Edits to an antibody Fv modelled against an aldehyde ferredoxin oxidoreductase C-terminal domain-containing protein

The target was an aldehyde ferredoxin oxidoreductase C-terminal domain-containing protein, possibly a single domain of it, with the sequence: MNGWANYETWNAALWIGNDEFLYNTAKACVTYREAGIETPWDKFVRCMTDGMIGRHLEKTGDGVAWDDPAIDADEMNEMLWEL

The starting Fv, numbered sequentially along each chain, was: VH: QVQLQQSDAELVKPGASVKISCKASGYTFTSHSIHWAKQKPEQGLEWIGYISPRNGDAKYNEKFKGKATLTADKSSSTAYMQLNSLTSEDSAVYFCKRSGSDHWGQGTTLTVSS VL: DIQMTQSPASLSVSVGETVTITCRASENVFNFLAWYQQKQGKSPQLLVYAASSLDDGVPSRFSGSGSGTQYSLKINSLQSEDFGSYYCQHGFDLPYTFGGGTRLEIK

Co-folded model of the target and the binder:
Amino acid sequence: MNGWANYETWNAALWIGNDEFLYNTAKACVTYREAGIETPWDKFVRCMTDGMIGRHLEKTGDGVAWDDPAIDADEMNEMLWEL
Amino acid sequence: QVQLQQSDAELVKPGASVKISCKASGYTFTSHSIHWAKQKPEQGLEWIGYISPRNGDAKYNEKFKGKATLTADKSSSTAYMQLNSLTSEDSAVYFCKRSGSDHWGQGTTLTVSS
Amino acid sequence: DIQMTQSPASLSVSVGETVTITCRASENVFNFLAWYQQKQGKSPQLLVYAASSLDDGVPSRFSGSGSGTQYSLKINSLQSEDFGSYYCQHGFDLPYTFGGGTRLEIK
């Protein structure tokens, strides 16, 4: 799917690449994660889904949940490491 | 509709323990964490911690480690907070809140009185 | 721990005035910042999430702004129902600390 494992993974990558808040969050997750315990993608999903604040943070703008098991975490981490 | 129904107010003696419940409905219980907060009348809100019902993982504000224990029961869609070794400083209203949305429990008033 | 310093602690204003409440984080919270309104005896209610996004049903006279370590809630043309307490909270790293609150009272 456009060079990604599937629609869900492509959609997650699309939104992170095209939304300032998501992009900056993803960059922060590479730096401010618990190294050796969680990957950048683990931290990103935690920030977006387990946080206390707000609505509508748990899904992409197209309705894909950040914790959707279809999302290929290895591909997401590969992208996040290169931001 | 998402609802969080908390247990009734408690009047307890110092040194006791109490277990406050937060029953969730209107969504898939395991899809969202449950947060807990404390509010004393002349103090603001304090974040206690959260529990993930999916795997039972709990994270705590260090201030509340040893005071609070967070658990969740998937079969009853209920989150619990146990408060131990109660003192008058634990007298407060306690709220539960679901992650990802503005759904709060109604609050549970705890009064610790000798 | 990221500390949230909220100011002012209280404010006495008239209906129709414009109010700004501020929160300063001790570290960058990357716009993971919420504002809540709380009426006496009630649960908090979300006004703003992600620093500047209004929750559903919140009147447009409320607005959030800021980034990094400084965030603000602005209330234009105050209405009688806006009096109460206001809290900020960050959501980036544990613990998810609240600001100390602002009591907004009628003058």

All structures and binding changes were computed predictions, not laboratory measurements.

Round 1 combined heavy R54I in CDR-H2 with light Y96M in CDR-L3. The arginine had grazed target D67, and the tyrosine had packed on target G51 (from here on, residues not marked heavy or light are the target's). The pair was predicted to improve binding and became the current lead. Light M96 still packed on G51, heavy I54 made no steady contact, and heavy K97 lost its hydrogen bond to the M52 backbone. These contacts did not explain the gain.

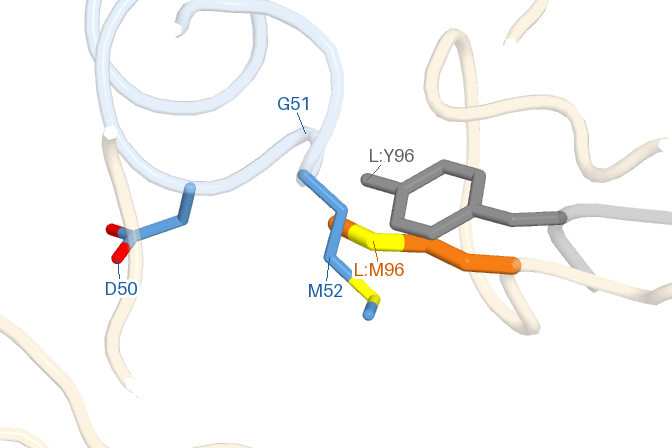
Light Y96M near target D50, G51 and M52, with the old side chain gray, the new one orange and target residues blue. Each close-up shows one of several predicted models, with close polar atoms joined by dashes; a bond that most other predictions lack is treated as absent in the text.

Round 2 made light D55E in CDR-L2 and light M96P. The aspartate had formed a salt bridge with R55, and the methionine had rested on G51. The variant was inferior by the score. Its pose shifted, light E55 packed on R55 without the bridge, and light P96 only brushed M52. The longer acid may have been poorly placed for ion pairing, or proline may have distorted CDR-L3.

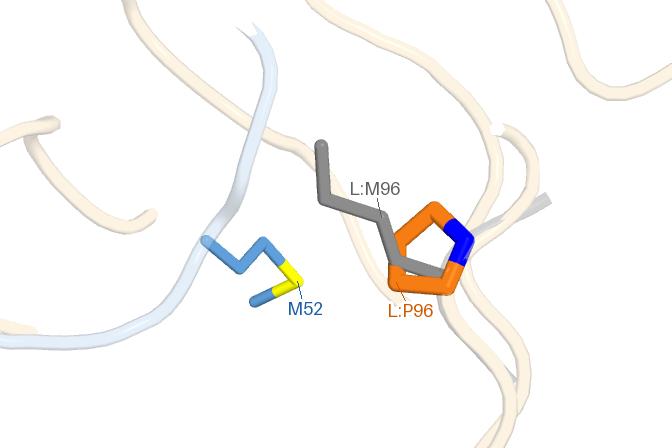
Light M96P near target M52, with the old binder laid onto the new pose.

Round 3 paired heavy S101D in CDR-H3 with light F30I in CDR-L1. The serine had lightly touched R55, while the phenylalanine had packed on A28 and Y32. The calculation disfavored the pair. Heavy D101 gained a backbone hydrogen bond with G54, but light I30 reached only A28. Losing the aromatic contact with Y32 may have outweighed that bond.

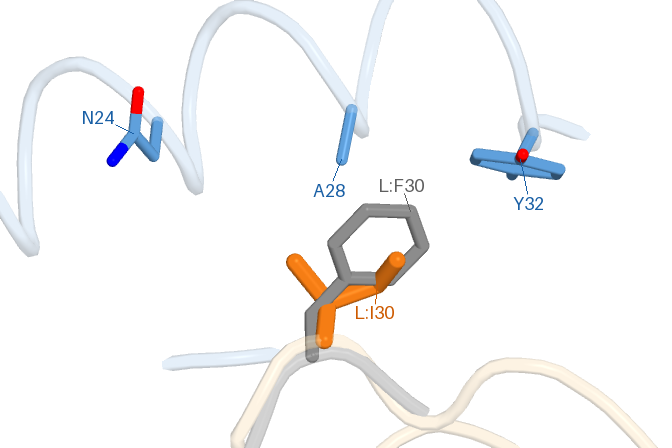
Light F30I beside target N24, A28 and Y32.

Round 4 tested light F32D alone, replacing a CDR-L1 ring that had packed on F21, T25, C47, M48 and I53. The edit was expected to help and was carried into the current lead. Light D32 lay against G51, M52 and I53 and hydrogen-bonded to the M52 backbone, while heavy H35 gained a hydrogen bond to the D50 side chain. A short polar residue apparently suited this loop, offering its backbone a partner that a phenyl ring could not.

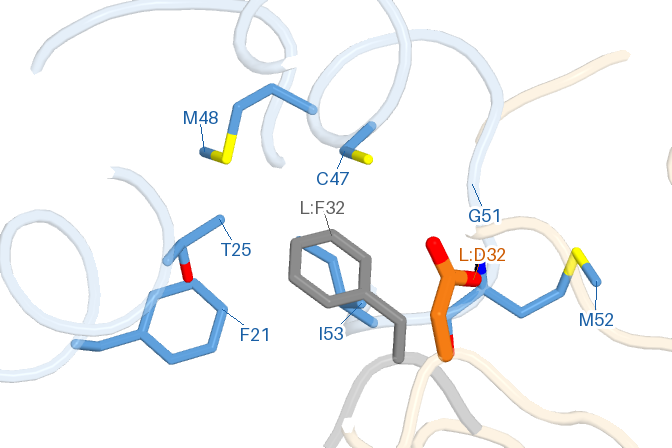
Light F32D among target F21, T25, C47, M48, G51, M52 and I53.

Round 5 introduced light L33A in CDR-L1 and light A50L in CDR-L2. The leucine had grazed M52, and the alanine had packed on I53 and shared a backbone hydrogen bond with M52. Together they were predicted to impair binding severely. No reliable pose emerged. Leucine may have crowded that close backbone approach, or shortening light L33 may have loosened CDR-L1.

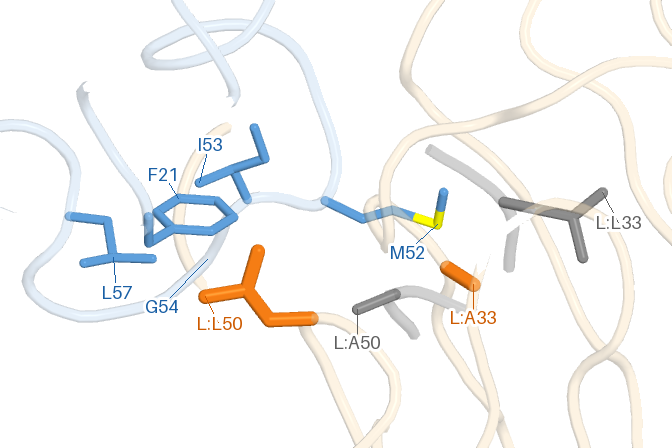
Light A50L and light L33A with target F21, M52, I53, G54 and L57.

In round 6, light F92Q replaced a CDR-L3 residue whose ring had packed on A28, Y32 and K43 and whose backbone had hydrogen-bonded to K43 and R46. This edit was strongly disfavored. Glutamine kept the backbone bonds but lost the packing, and heavy S33, heavy H35 and heavy Y50 all lost contacts with D50. New contacts, including a salt bridge from heavy K59 to D42, did not compensate. The ring probably both covered a nonpolar patch and steadied the wider interface.

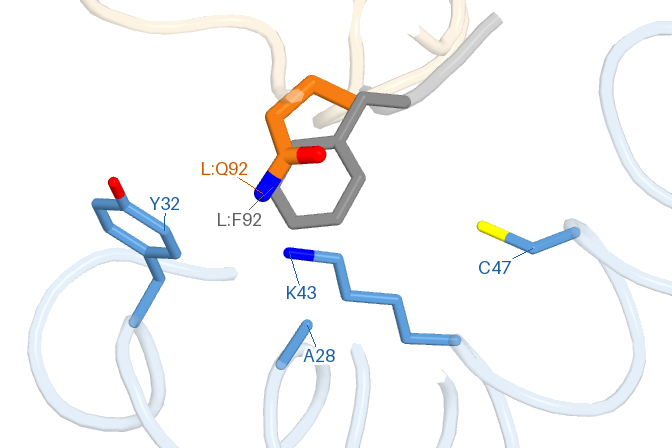
Light F92Q near target A28, Y32, K43 and C47.

Round 7 combined the reversion heavy I54R, heavy G100S and heavy S101E in CDR-H3, and light N31L in CDR-L1. The isoleucine had made no steady contact. The glycine had skimmed T49, R55, H56 and E58, the serine R55, and the asparagine M52 and I53. The variant was superior by the score, and all four edits entered the current lead. Heavy R54 formed a salt bridge with D67, the heavy S100 backbone hydrogen-bonded to R55, and heavy E101 bridged to R55 despite lying near the like charge of E58. Light L31 only brushed F21 and I53. Better charge pairing plausibly contributed, though this round could not apportion the credit.

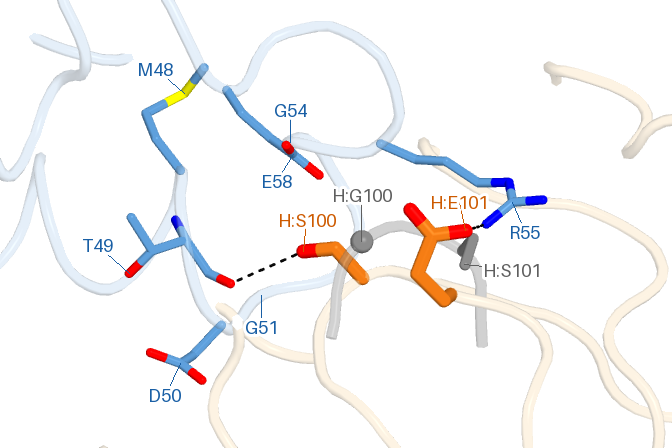
Heavy G100S and heavy S101E with target M48, T49, D50, G51, G54, R55 and E58.

Round 8 made heavy Y50D in CDR-H2 and heavy S99M in CDR-H3. The tyrosine had packed on R46 and D50, and the serine had packed on D50 and hydrogen-bonded to the T49 backbone. The pair was expected to hurt badly. The new aspartate sat close to target D50, while heavy M99 kept the packing but not the hydrogen bond. Charge repulsion and the missing hydroxyl were both plausible causes.

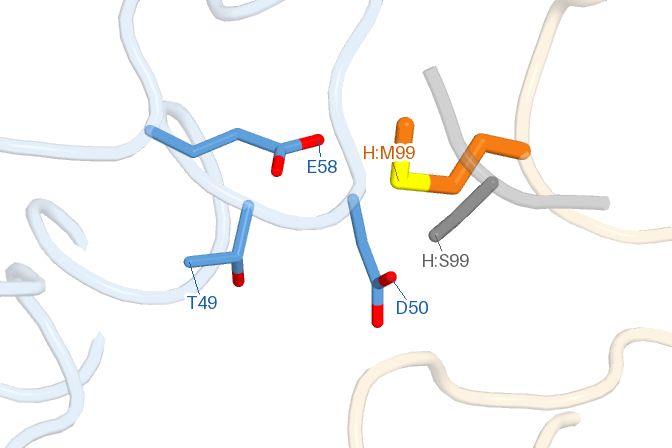
Heavy S99M beside target T49, D50 and E58.

Round 9 changed CDR-L1 with light E27D and light D32M. The glutamate had had no steady partner, whereas the aspartate had packed on G51, M52 and I53 and bonded to the M52 backbone. The result was far inferior by the score. Light D27 barely reached Y32, and light M32 packed on C47 and G51 without the hydrogen bond. As with the original phenylalanine, a nonpolar side chain here seemed to leave the loop backbone unsatisfied.

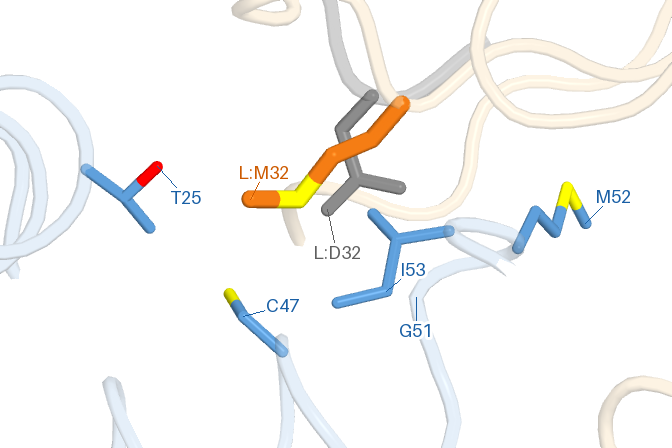
Light D32M among target T25, C47, G51, M52 and I53.

Round 10 paired heavy E101D with light E27D. Heavy E101 had bridged to R55 near E58, and light E27 had made no lasting contact. Predicted binding was essentially unchanged, and the current lead was kept. Heavy D101 merely grazed R55, light D27 grazed Y32, and heavy S100 lost its backbone bond to R55. That bond and the salt bridge therefore appeared dispensable. The tolerance of light E27D here also pointed to light D32M as the likelier cause of the round 9 loss.

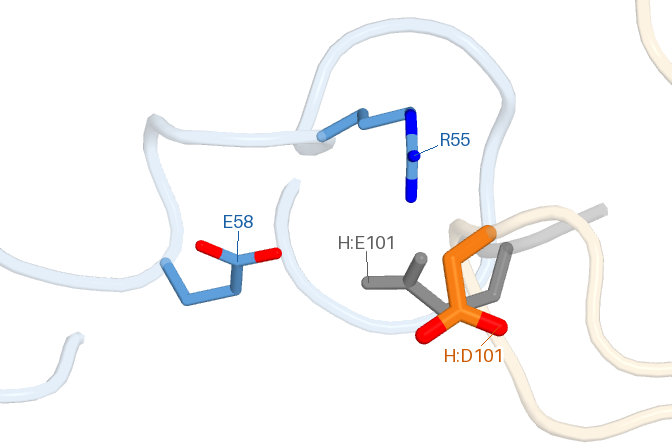
Heavy E101D near target R55 and E58.

Round 11 applied heavy E101I alone to the same partner of R55. The edit was predicted to impair binding. Isoleucine packed on M52 and R55, while heavy S99 lost its packing on D50 and light L46 its packing on R55. Since aspartate had been tolerated without a bridge, the cost probably came from putting a branched, nonpolar group beside R55 and disturbing its neighbors.

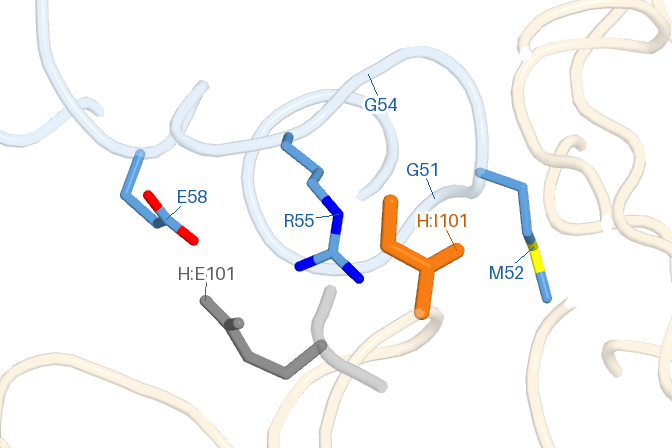
Heavy E101I with target G51, M52, G54, R55 and E58.

Round 12 combined heavy S100T, light Y49T in the framework, and light G91S and light L94W in CDR-L3. The serine had bonded to R55 through its backbone, the tyrosine had packed on R55 and H56, and the leucine had packed on R46. The glycine had lain just within reach of R46, C47, G51 and M52. The calculation strongly disfavored the set, and no dependable pose was found. Added bulk at close contacts or loss of the tyrosine ring could have been responsible.

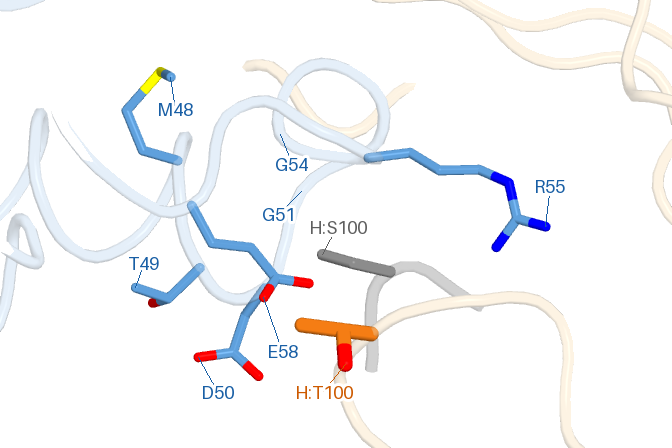
Heavy S100T with target M48, T49, D50, G51, G54, R55 and E58, the variant laid onto the earlier design's pose.

Round 13 made heavy R54K and light F92L. The arginine had bridged to D67, and the phenylalanine had packed on A28 and K43, with backbone bonds to K43 and R46. A large loss of binding was predicted. Lysine preserved the bridge, but leucine packed on Y32 instead and kept only the bond to R46. Heavy H35 and heavy Y50 again lost their packing on D50. The resemblance to round 6 suggested that the missing ring was the main cause.

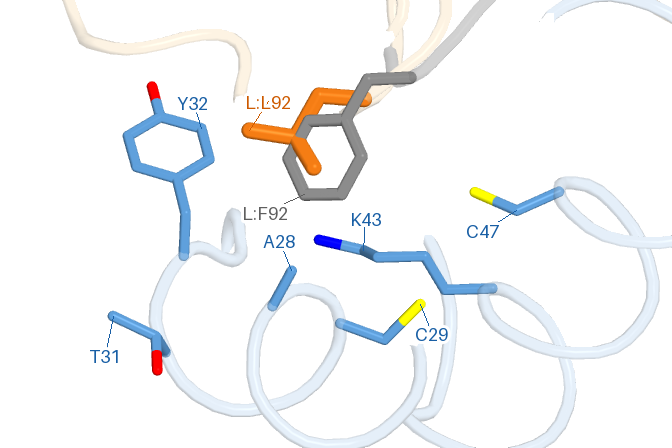
Light F92L near target A28, C29, T31, Y32, K43 and C47.

Round 14 introduced light F30M and light L94M, where the old residues had packed on A28 and R46, respectively. These edits were expected to hurt. Both methionines kept those contacts and light M30 added Y32, although light L46 and heavy S100 lost contacts with R55. The contacts offered no clear explanation, and restoring contact with Y32 was evidently not enough.

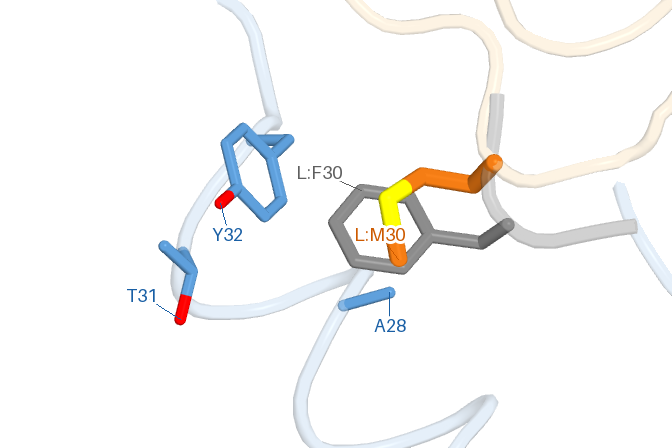
Light F30M beside target A28, T31 and Y32.

Round 15 reverted one residue with heavy S100G, removing a serine whose backbone had bonded to R55. The reversion was inferior by the score. Glycine kept that bond, so the contacts did not account for the difference. Serine may have restrained CDR-H3 better, and the result supported a share for heavy G100S in the round 7 gain.

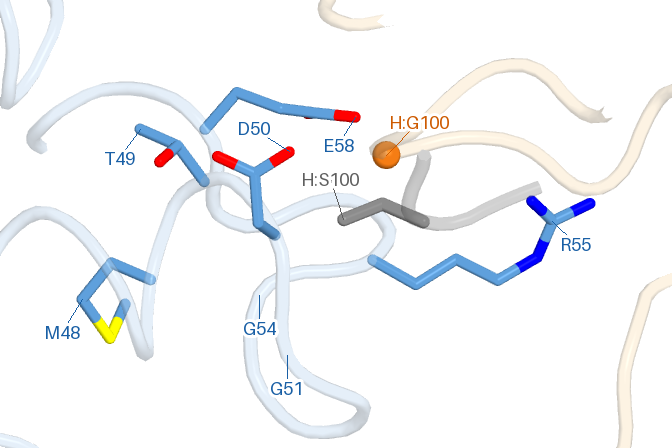
Heavy S100G with target M48, T49, D50, G51, G54, R55 and E58.

Round 16 paired light A50P with light M96E. The alanine had shared a backbone hydrogen bond with M52 and packed on I53, and the methionine had grazed D50, G51 and M52. The variant was heavily disfavored by the calculation. The pose shifted, and although light E96 bridged to R46, heavy H35 lost its hold on D50. Light P50 packed on M52 without the hydrogen bond. Proline's lack of a backbone NH may have mattered, as may the added acid near D50.

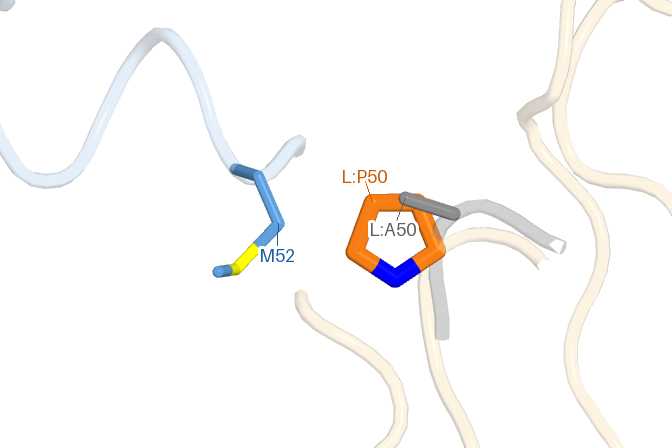
Light A50P near target M52, with the old binder laid onto the new pose.

Round 17 made heavy S33F in CDR-H1 and light D56L in CDR-L2. The serine had hydrogen-bonded to D50, and the aspartate had only brushed H56. The pair was predicted to impair binding greatly. Heavy F33 packed on V45, R46, T49 and D50 in a shifted pose, while light L56 made no steady contact. The ring probably deprived D50 of a donor and displaced the binder, though the edits were not tested separately.

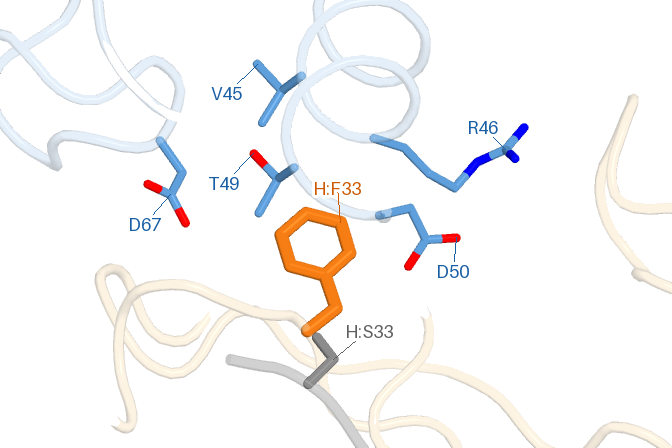
Heavy S33F among target V45, R46, T49, D50 and D67.

The best design overall was the round 7 lead, which was far superior to the start by the score and had a confidently predicted interface. It carried heavy G100S, heavy S101E, light N31L, light F32D and light Y96M, with heavy R54 restored: VH: QVQLQQSDAELVKPGASVKISCKASGYTFTSHSIHWAKQKPEQGLEWIGYISPRNGDAKYNEKFKGKATLTADKSSSTAYMQLNSLTSEDSAVYFCKRSSEDHWGQGTTLTVSS VL: DIQMTQSPASLSVSVGETVTITCRASENVFLDLAWYQQKQGKSPQLLVYAASSLDDGVPSRFSGSGSGTQYSLKINSLQSEDFGSYYCQHGFDLPMTFGGGTRLEIK

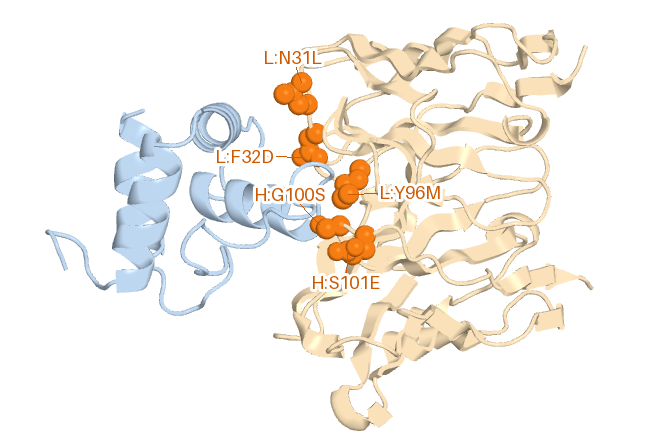
The final complex, with the target pale blue, the binder pale orange and side chains that differ from the start as orange spheres.

Overall, the predictions favored short side chains and hydrogen bonds against the target's G51–I53 loop, with aspartate at light 32 and alanine at light 50. Around D50 they favored the donors heavy S33 and heavy H35, the ring of heavy Y50, and heavy S99 bonded to the neighboring T49 backbone. The helical patch at A28 and K43 appeared to need phenylalanine at light 92, and neither variant replacing light F30 matched the lead it came from.

At R55, the favored arrangement was aspartate at light 55, packing from light Y49 and light L46, serine at heavy 100, and either acid at heavy 101. Heavy R54 and light D93 added salt bridges to D67 and K43, although their individual value was not established.

The calculations argued against nonpolar residues at light 32 or heavy 101 and against removing the ring at light 92. With less certainty, because the edits came in combinations, they also disfavored acids or bulky groups beside D50, leucine or proline at light 50, and proline at light 96. New packing or salt bridges did not make up for disturbing the contacts around D50 and M52.